Target sequence, UPF0102 protein Dole_2298 from Desulfosudis oleivorans: MLNQRQQYGRQGEQAAERFLKKEGYTIVCRNYRTPVGEIDIIAKDKTTLAFVEVKARRTESYGSPRLSITKDKQRKITRAALWYLKDTGQAGARARFDVVIVQGRDNSVELIRNAFDANLAAS

Starting binder, a 117-residue nanobody (VHH): QLQLVESGGGLVQAGGSMRLSCAASGFSVYSLVGWHRQAPGKQRELVAKILLNMITYDDSVKGRFTISRDNTKNTVYLQMNSLKVEDTAVYYCAAEDMFSDSGKIYWGQGTQVTVSS

A model of the two together, with the target as the first chain:
């Protein structure tokens, strides 16, 4: 049984998944976890693999949530994506990193394609 | 043993072209390889990087430079077209392999590129 915080996170991820399907993505994997990081949603947009980070905003605030993806978080997502590509033998696949922002309780959704570049180095 | 060796630098006139090579011995195809440059009196800056099919360029070189990777030769290339005097710098190859050691960046010795007007 998920606690209330986990239920809100799961609701946000479910909203993101529904939106991605509506945008023509095919969902490949959810909550992909590795020793070096995790990816909320792995999906395909046509022939491109999209590694998707889902961000939930709990309050109505004006800001740029895209700017809150730290370099450390980008590095962890990149490492997890490499783990997936190696594990599935897809070194030749086209890939990118997308962000989905889910607004609080109304579940409105913003998709940012190509939200950040691959990043392994700390500096 | 992990080693990076740059080659292809030299003197070229403005508007010309040049191709740099980085032999990335011991690095897997899952390594992030980048070209950086350092002009006299300036900080070293990223020019371009490649990880599998994911490529990034600094804005100052977009449309003029192309990074590519030949996995059979374990070599990364930087094709530099429409060269400008401000492209003059020592160009360094750098690499990080996610599976060998997290966080360690390996650097080559550098190759001088001089663009004359």
């Amino acid at each position: 049984m998920l606690n209330q915080r986990q239920q809100y996170g799961r609701q946000g991820e479910q909203a993101a998944e529904r939106f991605l399907k509506k945008e023509g993505y095919t969902i490949v994997c959810r909550n992909y976890r590795t020793p070096v990081g995790e990816i909320d949603i792995i999906a395909k947009d046509k022939t491109t693999l999209a590694f998707v980070e889902v961000k939930a905003r709990r309050t109505e605030s004006y800001g740029s949530p895209r700017l809150s993806i730290t370099k450390d978080k980008q590095r962890k997502i990149t490492r997890a994506a490499l783990w997936y590509l190696k594990d599935t033998g897809q070194a030749g696949a086209r890939a990118r990193f997308d962000v989905v922002i889910v607004q609080g309780r109304d579940n409105s959704v913003e998709l940012i394609r190509n939200a950040f570049d691959a990043n392994l180095a700390a500096s | 043993q992990l080693q990076l060796v740059e080659s292809g630098g030299g003197l070229v006139q403005a508007g010309g072209s040049m191709r740099l090579s980085c032999a990335a011995s011991g690095f897997s195809v899952y390594s992030l390889v980048g070209w950086h440059r350092q002009a006299p009196g300036k900080q070293r800056e990223l020019v371009a990087k490649i990880l599998l099919n994911m490529i990034t360029y600094d804005d100052s070189v977009k449309g003029r430079f192309t990074i590519s990777r030949d996995n059979t030769k374990n070599t990364v290339y930087l094709q530099m077209n429409s060269l400008k005097v401000e492209d003059t710098a020592v160009y360094y190859c750098a690499a990080e392999d996610m599976f060998s050691d997290s966080g360690k960046i390996y650097w080559g010795q550098g190759t001088q590129v001089t663009v004359s007007s």

The site spans a target helix bearing Leu82, Trp83, Leu85 and Lys86, the following loop and strand from Ala91 to Phe97, and a tail from Asp117 to Ala121. It offers nonpolar side chains interspersed with backbone groups available for hydrogen bonding. All three binder CDR loops reach the helix and tail, and CDR2 also lies along the loop and strand.

All structures and outcomes here are computed rather than measured, with each swap's effect inferred from how a model rates the predicted interface. Numbering is sequential along each chain and follows no antibody scheme. Residues belong to the binder unless identified as the target's. The baseline is the best design so far.

## Variant 1: Y30M and K49T

Against the starting design, Y30M with K49T is predicted to make a poorer binder. In CDR1, Met30 keeps the tyrosine's contacts with target Lys86 and Ala91 and adds Leu85. In CDR2, the short Thr49 loses the lysine's hydrogen bond to the target Ala118 backbone, while Asn53 changes backbone partners. Losing that link to the tail may matter, though neither swap is tested alone.

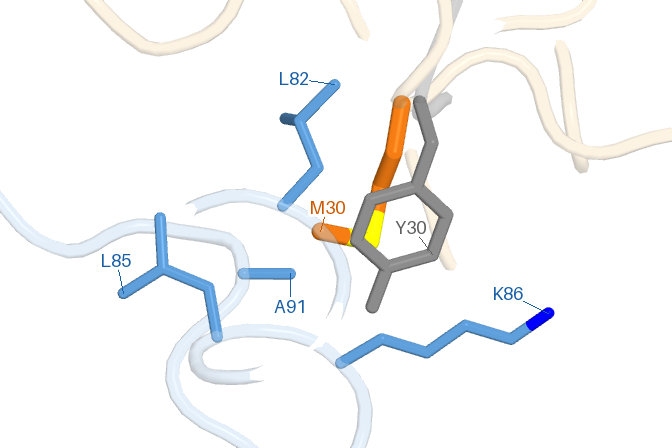
Y30M, with the old side chain gray, the new one orange, and target Leu82, Leu85, Lys86 and Ala91 blue. Here and below, any dashes link polar atoms that lie close in one sampled model; the text follows the consensus of the predictions, so the two can differ.

## Variant 2: Y30F, S102G and I105Y

Together, Y30F, S102G and I105Y are expected to raise affinity. Phe30 retains target Lys86 and Ala91 and also reaches Leu85. In CDR3, position 102 has no lasting contact before or after, and Tyr105 only grazes target Ala121, where isoleucine packed. These contacts do not clearly explain the gain. All three swaps enter the baseline.

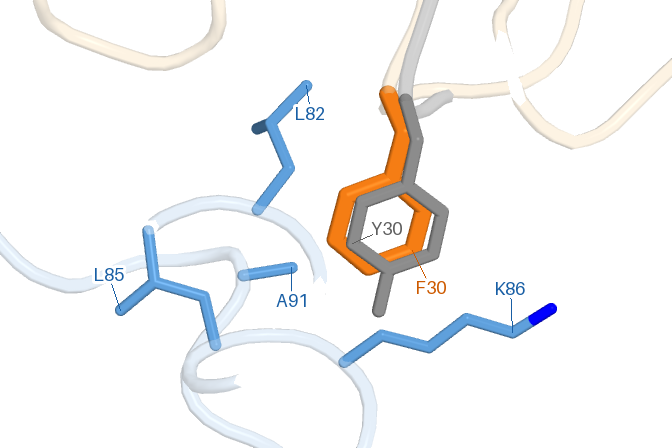
Y30F beside target Leu82, Leu85, Lys86 and Ala91.

## Variant 3: F30Y and N53T

The model predicts improved binding for F30Y with N53T. The restored Tyr30 trades target Leu85 for Leu82. Asn53 hydrogen-bonded to the backbone of target Gly92 and Ala93; Thr53 keeps the latter bond and packs against both residues. Its compact, branched side chain may suit this loop better. Nearby, Leu52 gains target Leu85, while Thr56 loses its hydrogen bond to target Asp117. Both swaps carry forward.

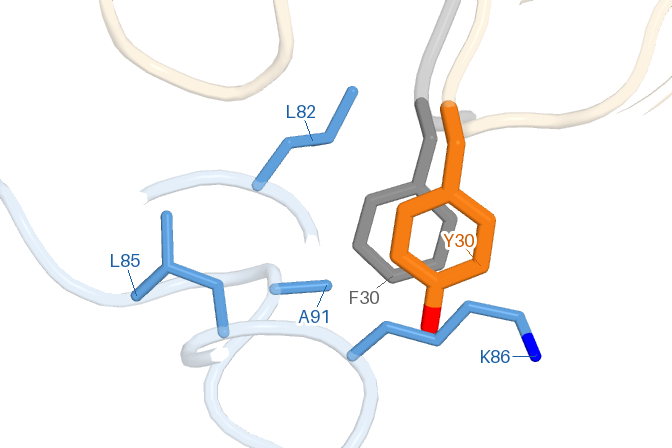
F30Y beside target Leu82, Leu85, Lys86 and Ala91.

## Variant 4: T56I and Y105R

After T56I and Y105R, the modelled interface is plausibly less stable than the baseline's. Ile56 still rests on target Asp117 but has no hydroxyl to offer its carboxylate. Arg105 brushes target Ala121 much as tyrosine brushed Ser123. A nonpolar group beside an acid, or a new charge without a partner, could account for the loss.

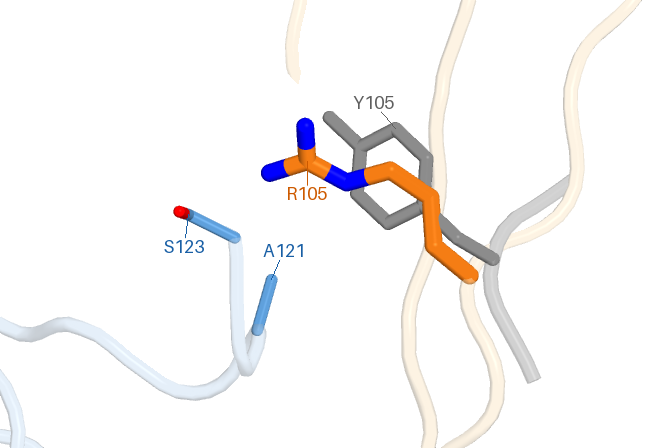
Y105R near target Ala121 and Ser123.

## Variant 5: L51F, T53Y and Y105Q

Against the baseline, L51F, T53Y and Y105Q are predicted to make a far poorer binder. Phe51 meets target Leu82 and Leu120 as leucine did, and Gln105 remains peripheral. Tyr53 keeps target Gly92 but loses both packing and hydrogen bonding to Ala93, while Leu52 leaves target Leu82. Two new rings may be too bulky for this stretch of CDR2.

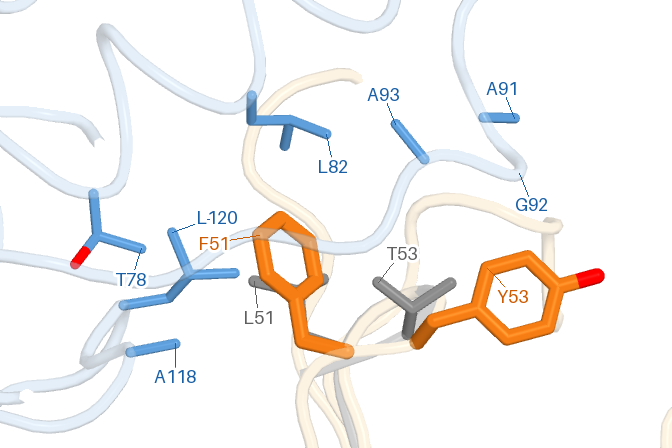
T53Y and L51F with target Leu82, Gly92, Ala93 and Leu120.

## Variant 6: Y30F and Y105I

Y30F with Y105I is expected to leave affinity about the same. Phe30 holds target Lys86 and Ala91 but drops Leu82. Ile105 replaces a glancing contact with packing on target Ala121 and Ala122, and Leu51 loses target Leu120. The swaps may be individually mild or may offset each other. Neither is kept.

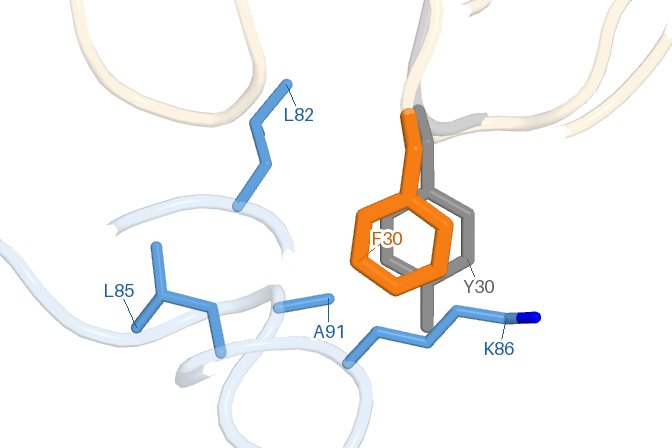
Y30F with target Leu82, Leu85, Lys86 and Ala91.

## Variant 7: Y30N, M98L and Y105T

The model predicts severely impaired binding for Y30N, M98L and Y105T. It cannot place this variant reliably, so the new contacts are unknown. In the baseline, Tyr30 covers target Leu82, Lys86 and Ala91, and Met98 in CDR3 covers target Arg79, Leu82 and Trp83. A small polar asparagine and a branched leucine might disrupt that packing along the helix.

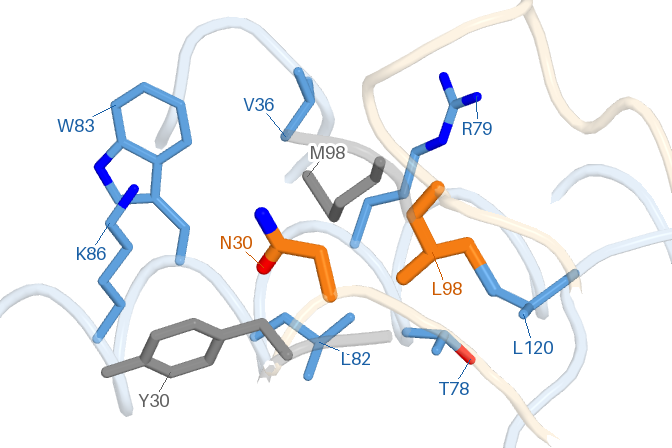
M98L and Y30N with target Arg79, Leu82, Trp83 and Lys86.

## Variant 8: M54W, T56R and E96M

With M54W, T56R and E96M, the computed interface is plausibly less stable. Trp54 extends beyond the methionine's patch to target Thr78, Leu85 and Leu120, and hydrogen-bonds to the target Ala95 backbone. However, Arg56 leaves target Asp117, Met96 loses the glutamate's bond to the target Ala121 backbone, and Lys49 switches its bond from target Ala118 to Leu120. The extra packing apparently cannot make up for a disturbed hold on the tail.

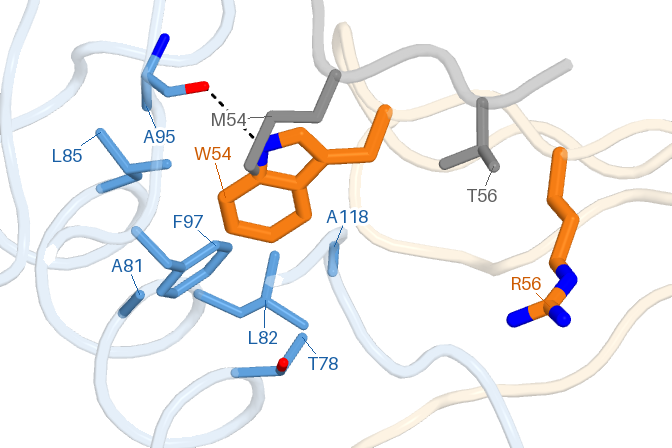
M54W and T56R with target Thr78, Leu85, Ala95, Phe97 and Ala118.

## Variant 9: V33M and T56S

V33M with T56S is predicted to leave the binder essentially unchanged. Position 33 makes no lasting target contact with either side chain. Ser56 sits against target Asp117 as threonine did, suggesting that a small hydroxyl-bearing residue is enough there. The baseline stays as it is.

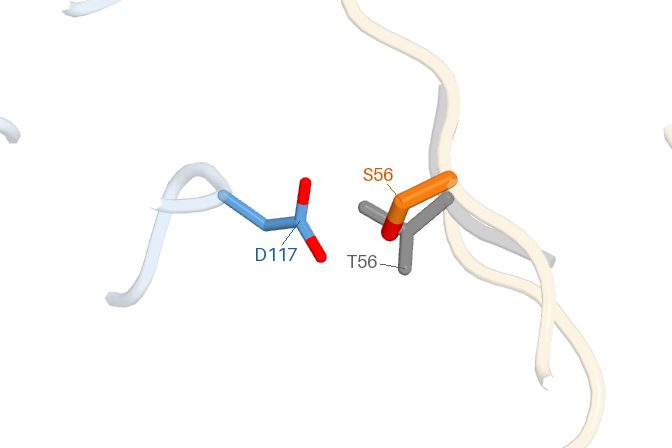
T56S beside target Asp117.

## Variant 10: Y30R and L51D

Y30R with L51D is expected to lower affinity sharply, and no dependable bound arrangement emerges. Both original side chains lie on target Leu82, with Leu51 also reaching target Leu120. Aspartate would bring a charge against those leucines, and arginine would approach the like-charged target Lys86. Either could be costly.

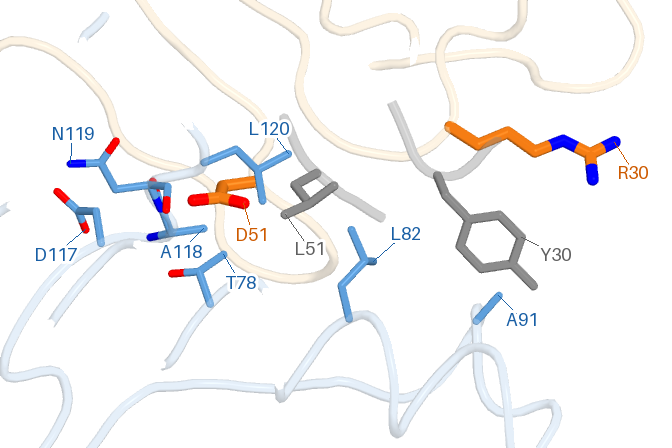
L51D and Y30R laid onto the baseline's pose, with target Leu82, Ala91, Ala118 and Leu120.

## Variant 11: F99L and Y105V

The model predicts improved binding for F99L with Y105V. Leu99 keeps target Leu82 and Lys86 while giving up the phenylalanine's contact with target Trp83. Val105 settles onto target Leu120 and Ala121, whereas tyrosine hardly met the tail. Leu32 gains target Ala118 and Asn119, and Lys49 adds a hydrogen bond to the latter, although Leu51, Leu52 and Glu96 each shed some packing. Smaller CDR3 side chains may let the tail fit more closely. Both swaps join the baseline.

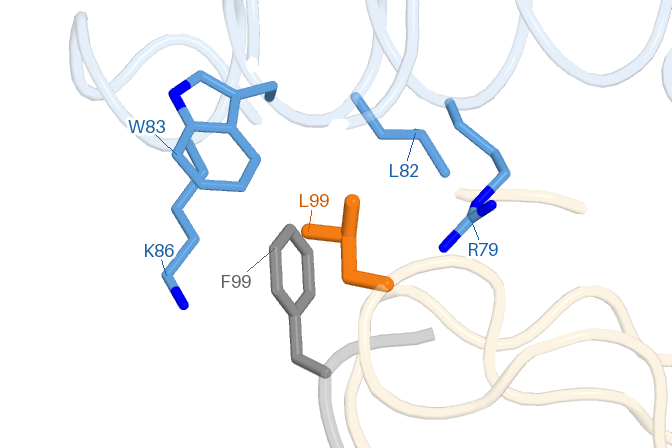
F99L beside target Arg79, Leu82, Trp83 and Lys86.

## Variant 12: Y30F, L52M and E96P

After Y30F, L52M and E96P, the interface is predicted to be far less stable, and its geometry is too uncertain to read. Baseline Glu96 forms a salt bridge with target Arg75 and a hydrogen bond to the target Ala121 backbone. Proline removes the charge and constrains CDR3. Phe30 is tolerated in earlier variants, so suspicion falls on Pro96 and on Met52, which replaces a leucine lying against target Leu82 and Ala91.

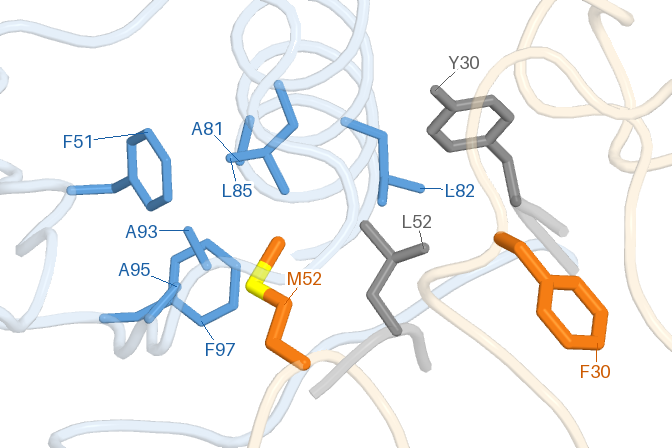
L52M and Y30F with target Leu82, Leu85, Ala93 and Phe97.

## Variant 13: Y30K and L52Y

Against the baseline, Y30K with L52Y is predicted to make a much poorer binder. Lys30 abandons the tyrosine's packing on target Leu82 and Lys86, perhaps partly through charge repulsion. Tyr52 keeps the leucine's partners and adds target Leu85. The effects reach the tail as well: Leu32 loses target Ala118 and Asn119, and Lys49 loses its bond to the latter.

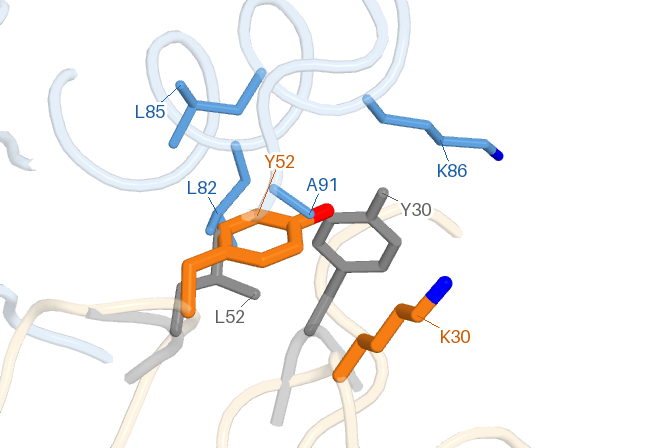
L52Y and Y30K with target Leu82, Leu85, Lys86 and Ala91.

## Variant 14: L51M, L52W and G103W

L51M, L52W and G103W are expected to lower affinity greatly. Met51 adds target Thr78, while Trp52 leaves target Leu82 for Leu85 and more of the adjoining loop. Gly103 only skimmed the target, but Trp103 presses on target Arg79 and Leu82. The binder shifts, and Leu32 and Lys49 lose tail contacts. Despite a new salt bridge from Asp97 to target Lys86, the added bulk seems to force an inferior fit.

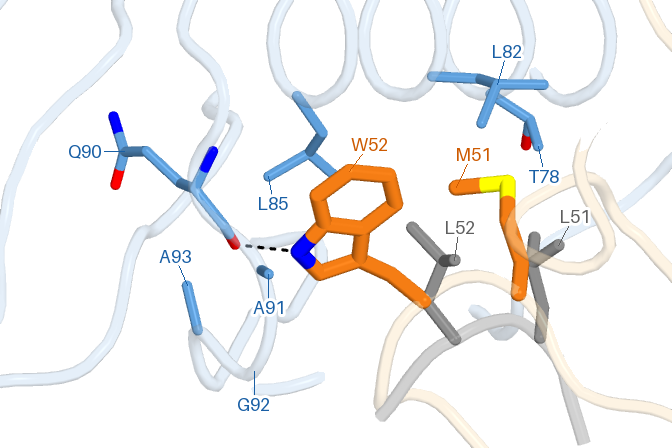
L52W and L51M with target Thr78, Leu82, Leu85, Gln90 and Ala91.

## Variant 15: Y30R and T56P

The model predicts heavily impaired binding for Y30R with T56P and gives no trustworthy placement. Arginine again replaces the ring lying on target Leu82 and Lys86. Proline removes the Thr56 hydroxyl, which hydrogen-bonds to target Asp117 in this baseline, and may distort CDR2. The two effects cannot be separated.

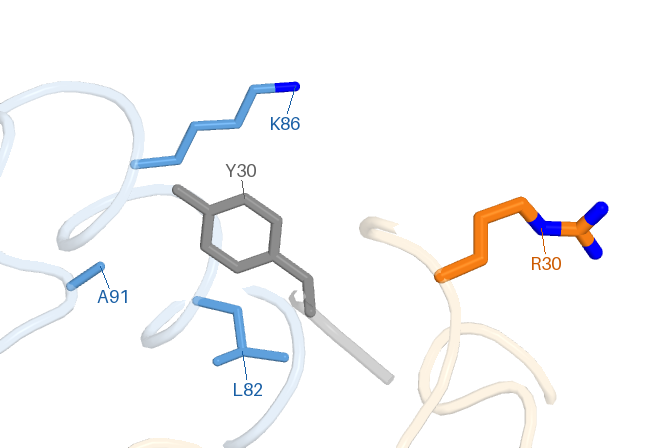
Y30R laid onto the baseline's pose, with target Leu82, Lys86 and Ala91.

## Variant 16: L52M and T53M

Following L52M and T53M, the modelled interface is plausibly less stable. Met52 keeps target Leu82 and Ala91 and adds Leu85, though Tyr30 slips off target Leu82. Met53 still covers target Gly92 and Ala93 but lacks the threonine's hydrogen bond to that backbone. As with Tyr53, the result suggests that packing alone is insufficient at this loop.

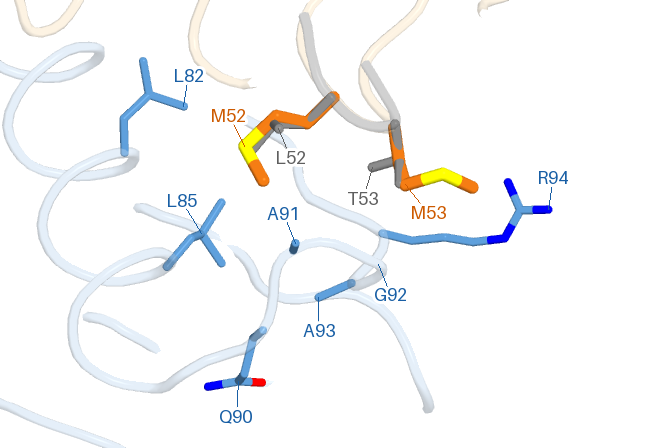
T53M and L52M with target Leu82, Leu85, Ala91, Gly92 and Ala93.

## Variant 17: L52M, A95I and G103F

L52M, A95I and G103F are predicted to leave a far poorer binder than the baseline. Met52 exchanges target Leu82 for Leu85, and Ile95 loses the alanine's faint contact with target Leu120. Phe103 lands on target Val36, Arg79 and Leu82. The binder moves, and Leu32 loses target Ala118 and Asn119. The resemblance to Trp103 suggests that a large ring here displaces the binder.

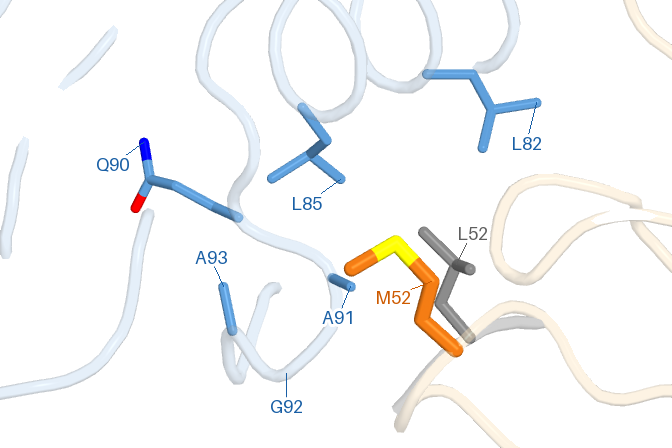
L52M with target Leu82, Leu85, Gln90 and Ala91.

## Variant 18: L32N and M98L

L32N with M98L is expected to reduce affinity steeply. Asn32 retains target Leu120 but loses Ala118 and Asn119. Leu98 preserves the backbone hydrogen bond to target Arg79 and packs more widely than methionine, yet hydrogen bonds to target Asn119 and Asp117 disappear. A loosened tail is a reasonable explanation, although Leu98 also appears in variant 7 and may contribute.

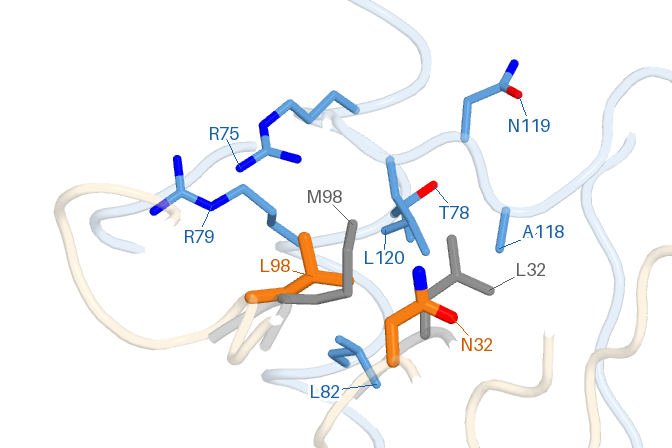
M98L and L32N with target Arg79, Leu82, Ala118, Asn119 and Leu120.

## Variant 19: L32H and K49M

The model predicts strongly impaired binding for L32H with K49M. His32 keeps the leucine's partners and adds hydrogen bonds to the backbone of target Asn119 and Leu120. Met49 touches target Leu120 but cannot reproduce the lysine's bonds to target Ala118 and Asn119, and Thr56 loses its bond to target Asp117. Together with variant 1, this points to the lysine's amine, though burying a polar histidine may also carry a cost.

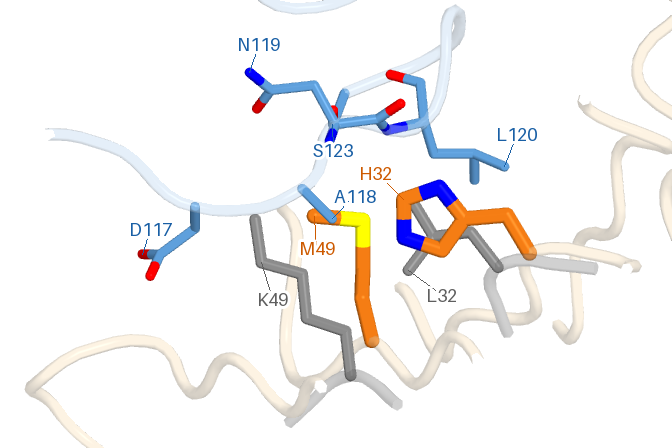
L32H and K49M with target Asp117, Ala118, Asn119 and Leu120.

## The resulting design

Variant 11 is the best overall and is predicted to bind far better than the start, from which it differs by N53T, F99L, S102G and I105V.

Its sequence: QLQLVESGGGLVQAGGSMRLSCAASGFSVYSLVGWHRQAPGKQRELVAKILLTMITYDDSVKGRFTISRDNTKNTVYLQMNSLKVEDTAVYYCAAEDMLSDGGKVYWGQGTQVTVSS

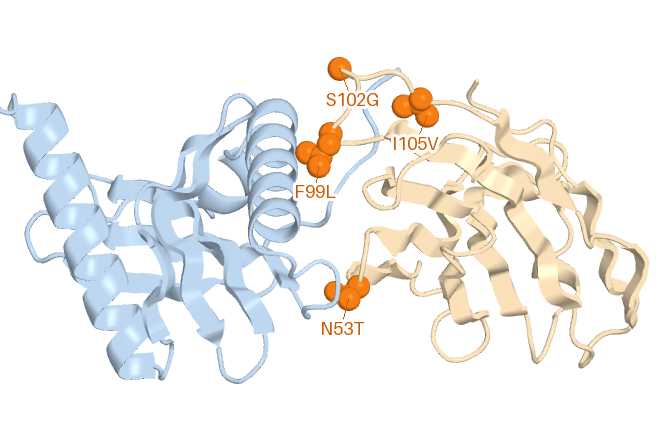
The whole final complex, with the target pale blue, the binder pale orange and side chains that differ from the start as orange spheres.

The predictions favor nonpolar packing around target Leu82, supplied by Tyr30, Leu51, Leu52, Met98 and Leu99. Position 30 does best with an aromatic ring, either tyrosine or phenylalanine, and the others with flexible or branched nonpolar side chains of moderate size. Along the loop and strand, they favor a compact hydrogen-bonding Thr53 against target Gly92 and Ala93, with Met54 on target Ala95 and Phe97.

At the tail, the favored chemistry is mixed. Leu32 and Val105 provide packing, Lys49 hydrogen-bonds to target Ala118 and Asn119, and threonine or serine at 56 meets target Asp117. Glu96 links target Arg75 with the backbone of target Ala121.

The predictions disfavor charge at 30 or 51, large rings at 51 to 54 or 103, proline at 56 or 96, polar replacements for Leu32, and loss of Lys49. Every variant combines swaps, so these preferences remain inferences. Added contacts repeatedly accompany weaker predicted binding when existing hydrogen bonds to the target's loop or tail are lost, so the predictions favor preserving those bonds before adding bulk.